User: The target is bacterial phosphopantetheine adenylyltransferase, and the binder is a 66-residue minibinder.

Target sequence: MKVAVFAGSFDPFTLGHEDIVEQALHVFDRLVIGVGQSSSKRPLFSDEERVEIIQDIYKDRPEISVKAFAGLVVDFARKENATCLVRGLRTEADFSYEMPMAMTNHKISPEIQTVFFPTKSQFAYVSSSLVKELSVHGGDVSSFVPPMVVARMSQKNS

Starting design: MSDYSDFTVRKESTDDNTWITISEKGAPEGDFESLSAVASVGSPSPDSPEVVELADYIVEGLRKKR

This is the structural model for those sequences.
Amino acid sequence: MKVAVFAGSFDPFTLGHEDIVEQALHVFDRLVIGVGQSSSKRPLFSDEERVEIIQDIYKDRPEISVKAFAGLVVDFARKENATCLVRGLRTEADFSYEMPMAMTNHKISPEIQTVFFPTKSQFAYVSSSLVKELSVHGGDVSSFVPPMVVARMSQKNS
Amino acid sequence: MSDYSDFTVRKESTDDNTWITISEKGAPEGDFESLSAVASVGSPSPDSPEVVELADYIVEGLRKKR
């Protein structure tokens, strides 16, 4: 039985993230979705809101837990009894960033390995940044995020 | 690395990084091998027992999905 951590800011959680969660659960028995602090000065949702949104998406999936964390992702993974980190790869640029991070995380915590799953081609250009950009300009985001995220974005603007 | 009838596991490297890729046998190869793989593992020690065991675990999980 292996537990994995899928960590990110998830501001917001997208259909690309949802795809990675489903791919990870083909391999791992349990997945902990770790909501880290946003690096953006103007996040769409607070840390609490991001956790609540994702918990609601997966409320009927007992193999998925959702938690906020601060600090190093490997420390969070250790706390959650996970031996694997899960990341998605959309582009060659993601690879150039993600692979050195995997090396670094393993050096800090040798018991932890990073597993990558490819983003399906239909989600290759979906990112939280794209969704934020569309939202700022009044664009329709419903093709890029789960319905719960659309609903919560609508409430935020009202 | 175990030899699988349905998956290919390859060691990959650049000057700075090492990893393995896990691909379905017979799948089309793309320009970005790591992006066309069904899974990858980033590790400075791709031959270690830990990575080999993890690769086996991933393959078994992928087989059950099929």

How does it sit?

Reply: The binder's third strand and the following loop make backbone hydrogen bonds to target Phe116 and Thr114. Binder Trp19 rests against target Phe95 and Met99, while the binder's helix lies along target Lys2 and His26 through Asp29. All structures and binding effects here are computed, not measured.

User: What do the binder replacements Ala39Gln and Leu62Arg do?

Reply: Ala39, in the third strand, contacts target Phe117, and Leu62, in the helix, contacts target Val27. The pair is predicted to weaken binding greatly. No reliable pose emerges. Larger, polar side chains may suit these nonpolar contacts poorly, though either could be responsible. The start remains the reference.

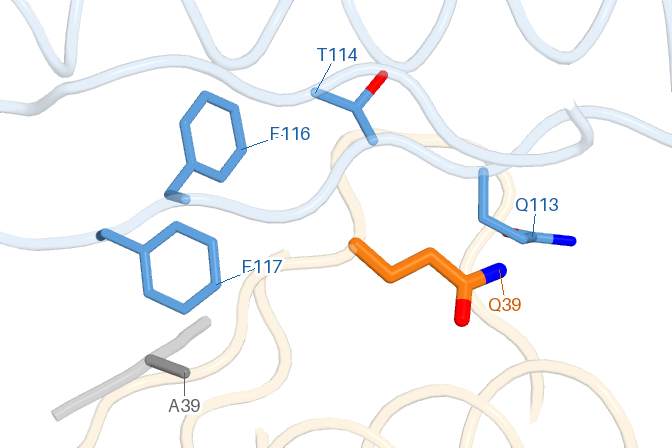
Ala39Gln, overlaid on the earlier pose near target Gln113, Thr114, Phe116 and Phe117, with the old side chain gray, the new one orange and target residues blue. In every panel, a dashed line is a polar contact in that particular model; the text follows the consensus of the predictions, so the two can differ.

User: What about Thr18Glu with Phe32Asn?

Reply: Thr18, in the second strand, grazes target Met99 and Met103; loop residue Phe32 lies against target Glu92. This design is expected to hurt binding. Glu18 stays peripheral, and Asn32 adds a hydrogen bond to Glu92. That bond may not repay the lost aromatic surface, but the new charge could also contribute.

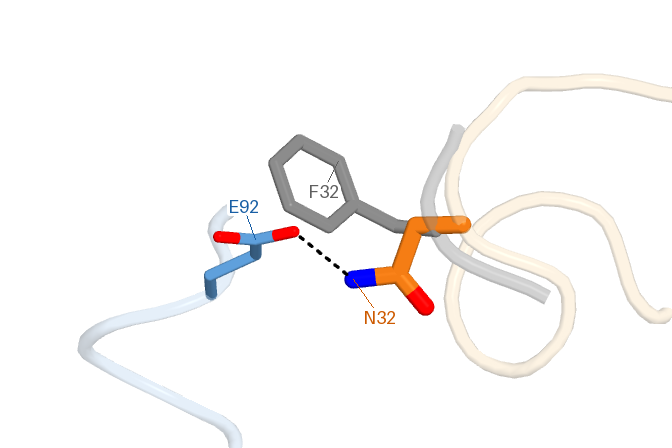
Phe32Asn beside target Glu92.

User: And Pro28Glu?

Reply: Pro28 sits in a loop with no lasting target contact. The replacement is computed to be favorable, and this design becomes the reference. Glu28 also stays clear of the target, so contacts don't explain the gain.

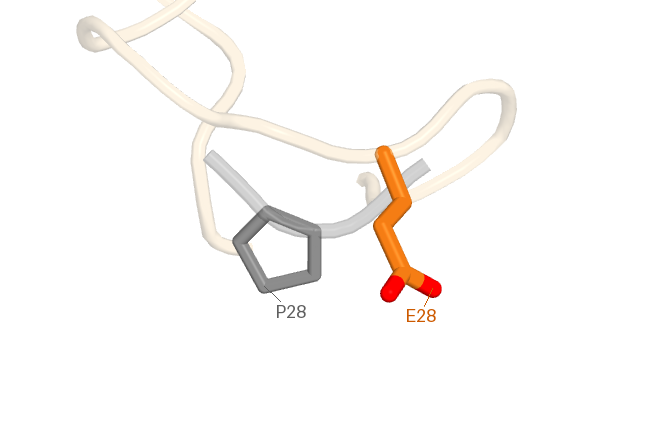
Pro28Glu, with the old binder overlaid on the new pose and no target residue close enough to draw.

User: How does Asn17Tyr fare?

Reply: In the reference, Asn17 on the second strand touches target Met103. Predicted binding is about the same, so Asn17 stays. Tyrosine hydrogen-bonds to the Met103 backbone and reaches target His106, but binder Trp19 loses target Phe95 and binder Leu62 loses target Val27. Gains and losses may cancel.

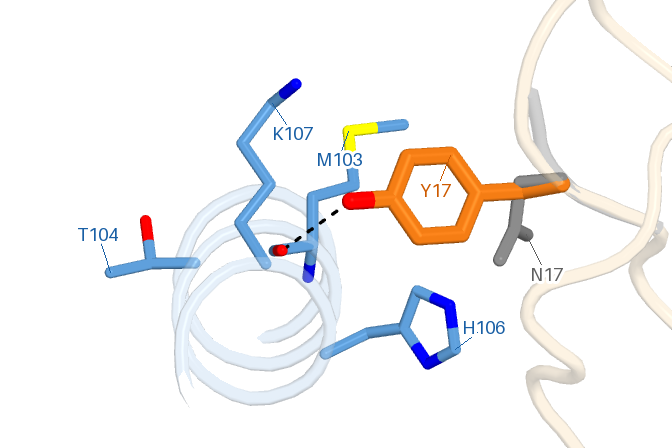
Asn17Tyr near target Met103, Thr104, His106 and Lys107.

User: What happens with Leu35Met and Glu53Arg?

Reply: Loop residue Leu35 rests against target Pro118, and Glu53 in the helix brushes target Lys2. Together the replacements are predicted to destabilize the complex. Met35 only skims target Leu89 and Pro118, Arg53 makes no lasting contact, and binder Tyr57 loses its hydrogen bond to the Lys2 backbone. Looser packing or a positive charge near lysine could be the cause.

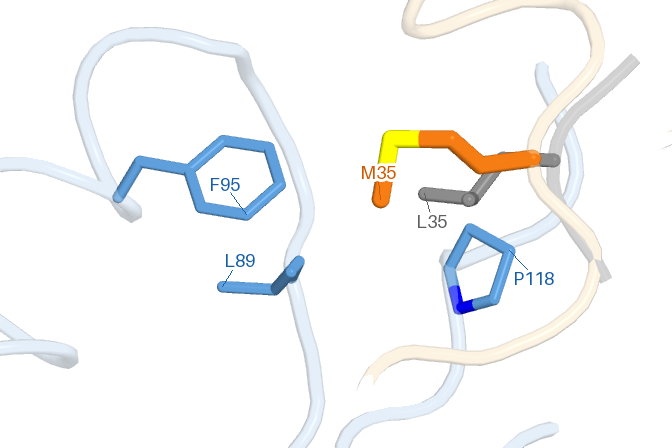
Leu35Met near target Leu89, Phe95 and Pro118.

User: And Glu53Asp with Lys65Asn?

Reply: Glu53 is marginally in contact with target Lys2, while Lys65, late in the helix, leans on target His26. These replacements are expected to help, and both enter the reference. Asp53 has no persistent contact; Asn65 keeps touching His26 and hydrogen-bonds to its backbone. That bond is a plausible reason, although neither replacement appears alone.

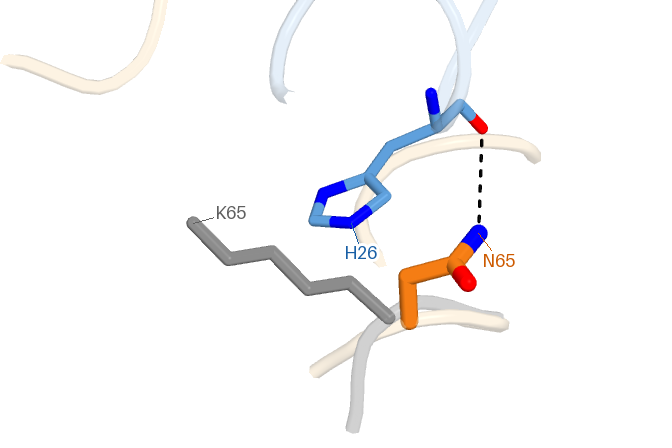
Lys65Asn beside target His26.

User: What does Glu12Gln do?

Reply: Glu12, on the first strand, has no regular contact with the target. The computed effect is neutral, and the reference stands. Gln12 makes none either, so this charge probably matters little.

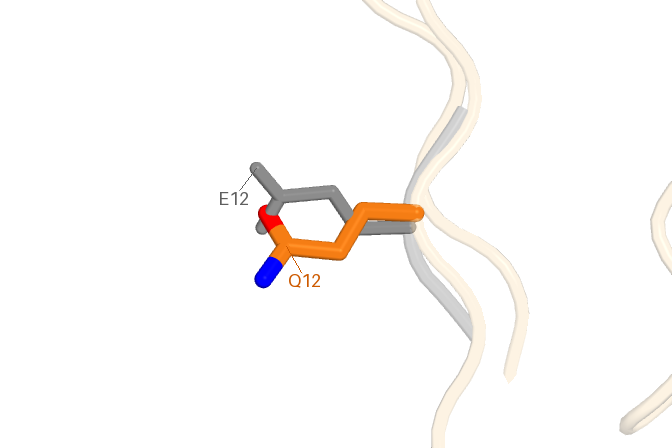
Glu12Gln, with no target residue close enough to draw.

User: What about Trp19Met?

Reply: Trp19, on the second strand, covers target Phe95, Met99 and Phe116. Binding is predicted to stay much the same, so tryptophan is retained. Methionine keeps the first two contacts, and the hydrogen bonding to target His106 moves from binder Ser40 to binder Gly42. A flexible nonpolar chain seems adequate for this greasy patch.

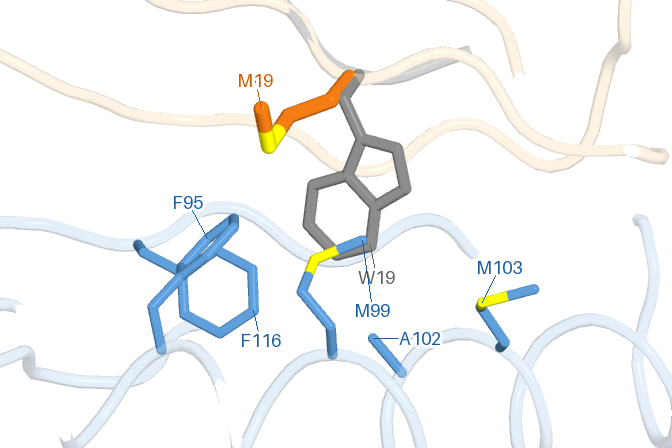
Trp19Met among target Phe95, Met99, Ala102, Met103 and Phe116.

User: And Phe32Leu?

Reply: Phe32 now spans target Leu89, Arg90, Thr91 and Glu92. Leucine is computed to be unfavorable. It reaches only Thr91 and Glu92. Together with the asparagine design, this suggests that the site rewards a broad ring, beyond hydrophobicity alone.

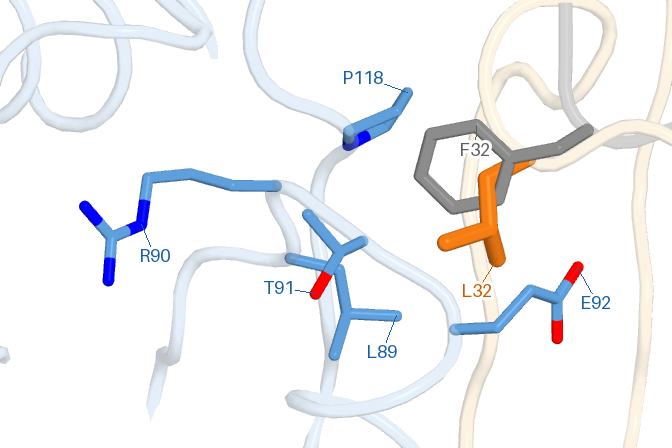
Phe32Leu near target Leu89, Arg90, Thr91, Glu92 and Pro118.

User: How about Tyr57Arg with Gly61Ser?

Reply: Both are in the helix. Tyr57 lies against target Lys2, Val27 and Phe28, hydrogen-bonding to Asp29 and the backbones of Lys2 and Val27. Gly61 grazes target His26 and Val27. The prediction is weaker binding. Arg57 loses Phe28 and all those hydrogen bonds, while Ser61 gains one to the His26 backbone. Losing tyrosine's network probably outweighs that gain, though the effects aren't separated.

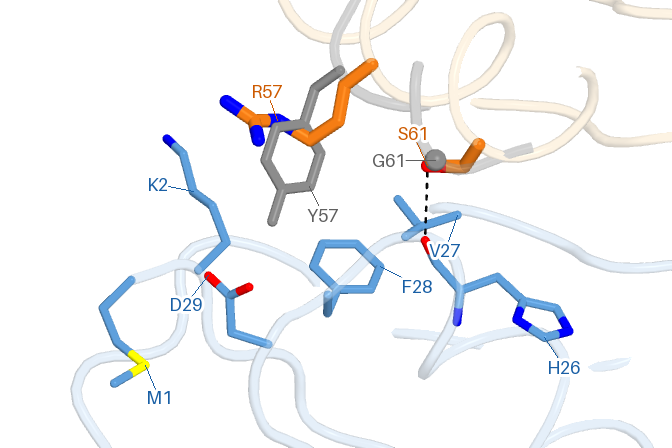
Tyr57Arg and Gly61Ser near target Met1, Lys2 and His26 through Asp29.

User: What follows from Trp19Phe and Val41Thr?

Reply: Trp19 contacts target Phe95, Met99 and Phe116; Val41, just past the third strand, contacts target Gln113. The pair is expected to make little difference and isn't kept. Phe19 retains only Met99, and Thr41 forms a backbone hydrogen bond with Gln113 as binder Gly42 loses one. The changes may offset each other.

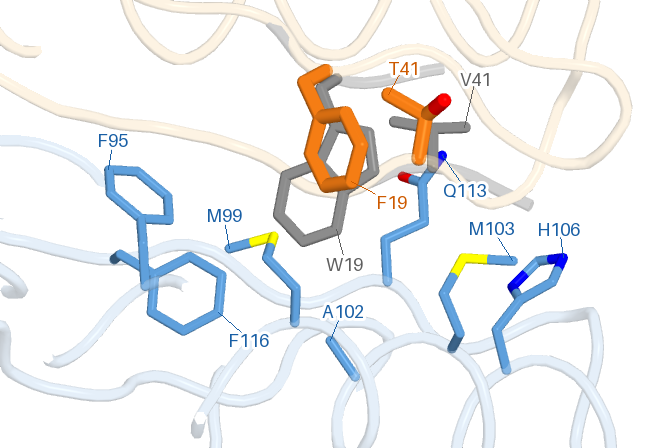
Trp19Phe and Val41Thr near target Phe95, Met99, Gln113 and Phe116.

User: And Ala37Leu with Ser40Val?

Reply: Both belong to the third strand. Ala37 touches target Phe117, while Ser40 hydrogen-bonds to target His106 and pairs backbones with target Thr114. This design is predicted to destabilize the complex severely. Leu37 adds target Val115, and Val40 adds target Phe116 but loses the side-chain bond to His106. Binder Trp19 and Ile58 lose contact with those same target residues, suggesting that the extra bulk displaces neighbors.

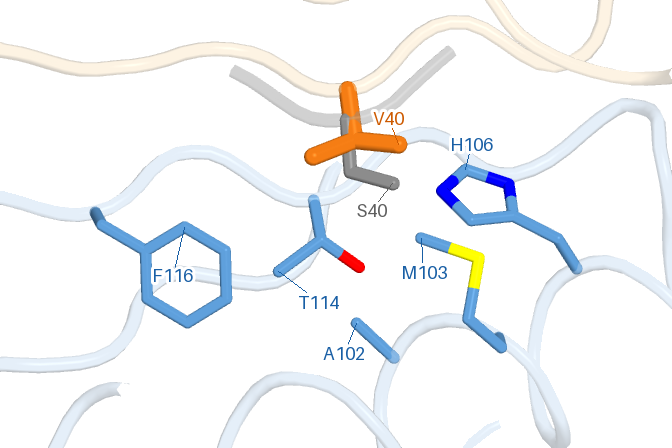
Ser40Val near target Ala102, Met103, His106, Thr114 and Phe116.

User: What about Ala37Ile with Ser40Thr?

Reply: Again the starting points are Ala37 against target Phe117 and Ser40 bonded to target His106 and Thr114. The pair is computed to be strongly unfavorable. The pose shifts, both new residues make only glancing contact, and position 40 loses its hydrogen bonds despite keeping a hydroxyl. Branched side chains may crowd the strand pairing, though neither position can be singled out.

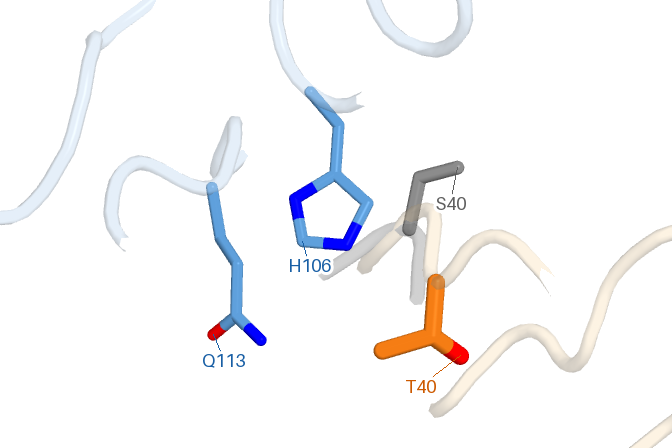
Ser40Thr near target His106 and Gln113, with the old binder overlaid on the new pose.

User: What does Leu35Ala do?

Reply: Leu35 sits against target Pro118. Shortening it is expected to hurt. Alanine hardly reaches Pro118, binder Phe32 loses target Arg90, and binder Asp31 approaches the like-charged target Glu92. As the methionine design also suggests, leucine's shape probably helps seat this loop.

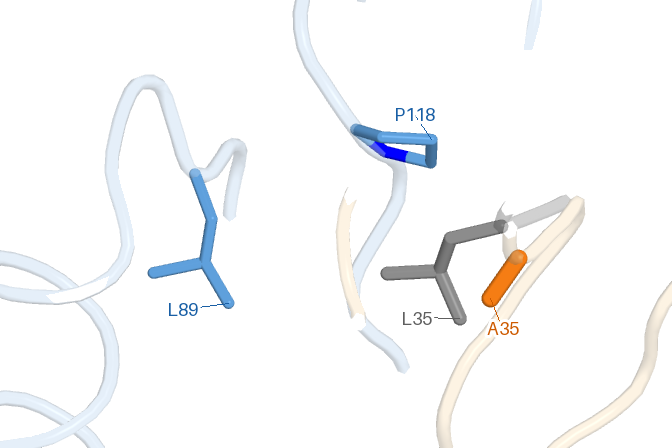
Leu35Ala near target Leu89 and Pro118.

User: And Ala39Leu with Leu62Ala?

Reply: Ala39 now lightly touches target Thr114 and Val115, and Leu62 contacts target Val27. A large weakening of binding is predicted. Leu39 gains no firm contact, Ala62 leaves Val27, and binder Tyr57 loses both hydrogen bonds to the target backbone. Crowding at 39, lost packing at 62, or both could unsettle the helix.

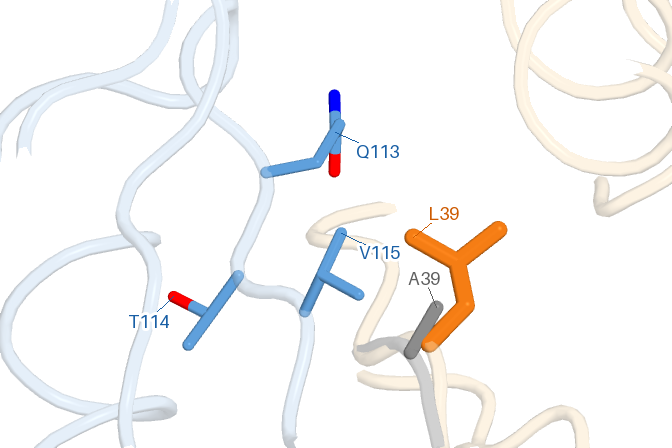
Ala39Leu near target Gln113, Thr114 and Val115.

User: What about Ser36Leu with Val41Thr?

Reply: Ser36, in the third strand, skims target Gln23, Phe117 and Pro118; Val41 touches target Gln113. The pair is predicted to stabilize the complex and becomes the reference. Leu36 remains a light contact, while Thr41 and binder Glu50 gain backbone hydrogen bonds with Gln113. Binder Gly42 switches from Gln113 to target His106, which binder Ser40 releases. This rearrangement may help, but Val41Thr also appears in a neutral design, so the credit is uncertain.

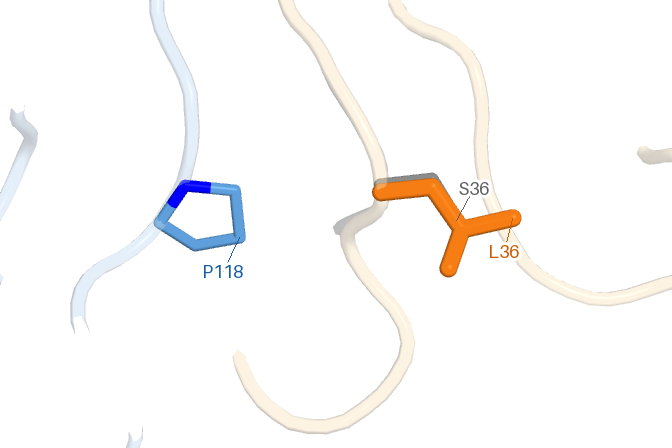
Ser36Leu beside target Pro118.

User: Which design comes out best?

Reply: This last one, which carries Pro28Glu, Ser36Leu, Val41Thr, Glu53Asp and Lys65Asn. It has a confidently modelled interface and is predicted to bind far better than the start.

Final design: MSDYSDFTVRKESTDDNTWITISEKGAEEGDFESLLAVASTGSPSPDSPEVVDLADYIVEGLRKNR

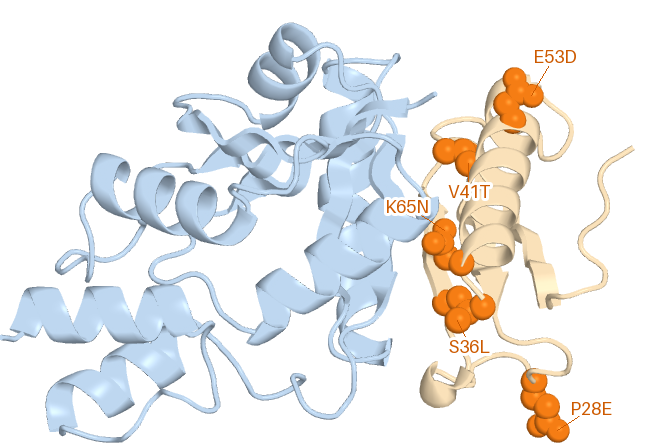
The final complex, with the target pale blue, the binder pale orange and side chains differing from the start as orange spheres.

User: What does this target want from a binder?

Reply: The predictions favor a strand paired with the target's Thr114 to Phe116 backbone, with small side chains at binder positions 37, 39 and 40, although that evidence comes from paired replacements. Beside it, they favor phenylalanine at 32 across target Leu89 to Glu92 and leucine at 35 against target Pro118. Position 19, facing target Met99, tolerates several large nonpolar residues.

On the helix, the favored arrangement has Tyr57 hydrogen-bonding around target Lys2 and Asp29, nonpolar residues at 54, 58 and 62 covering target Val115 and Val27, and Asn65 bonding to the target His26 backbone. The predictions discourage enlarging the strand's small residues, shrinking the loop's nonpolar anchors, or giving up an aromatic contact for a single new hydrogen bond.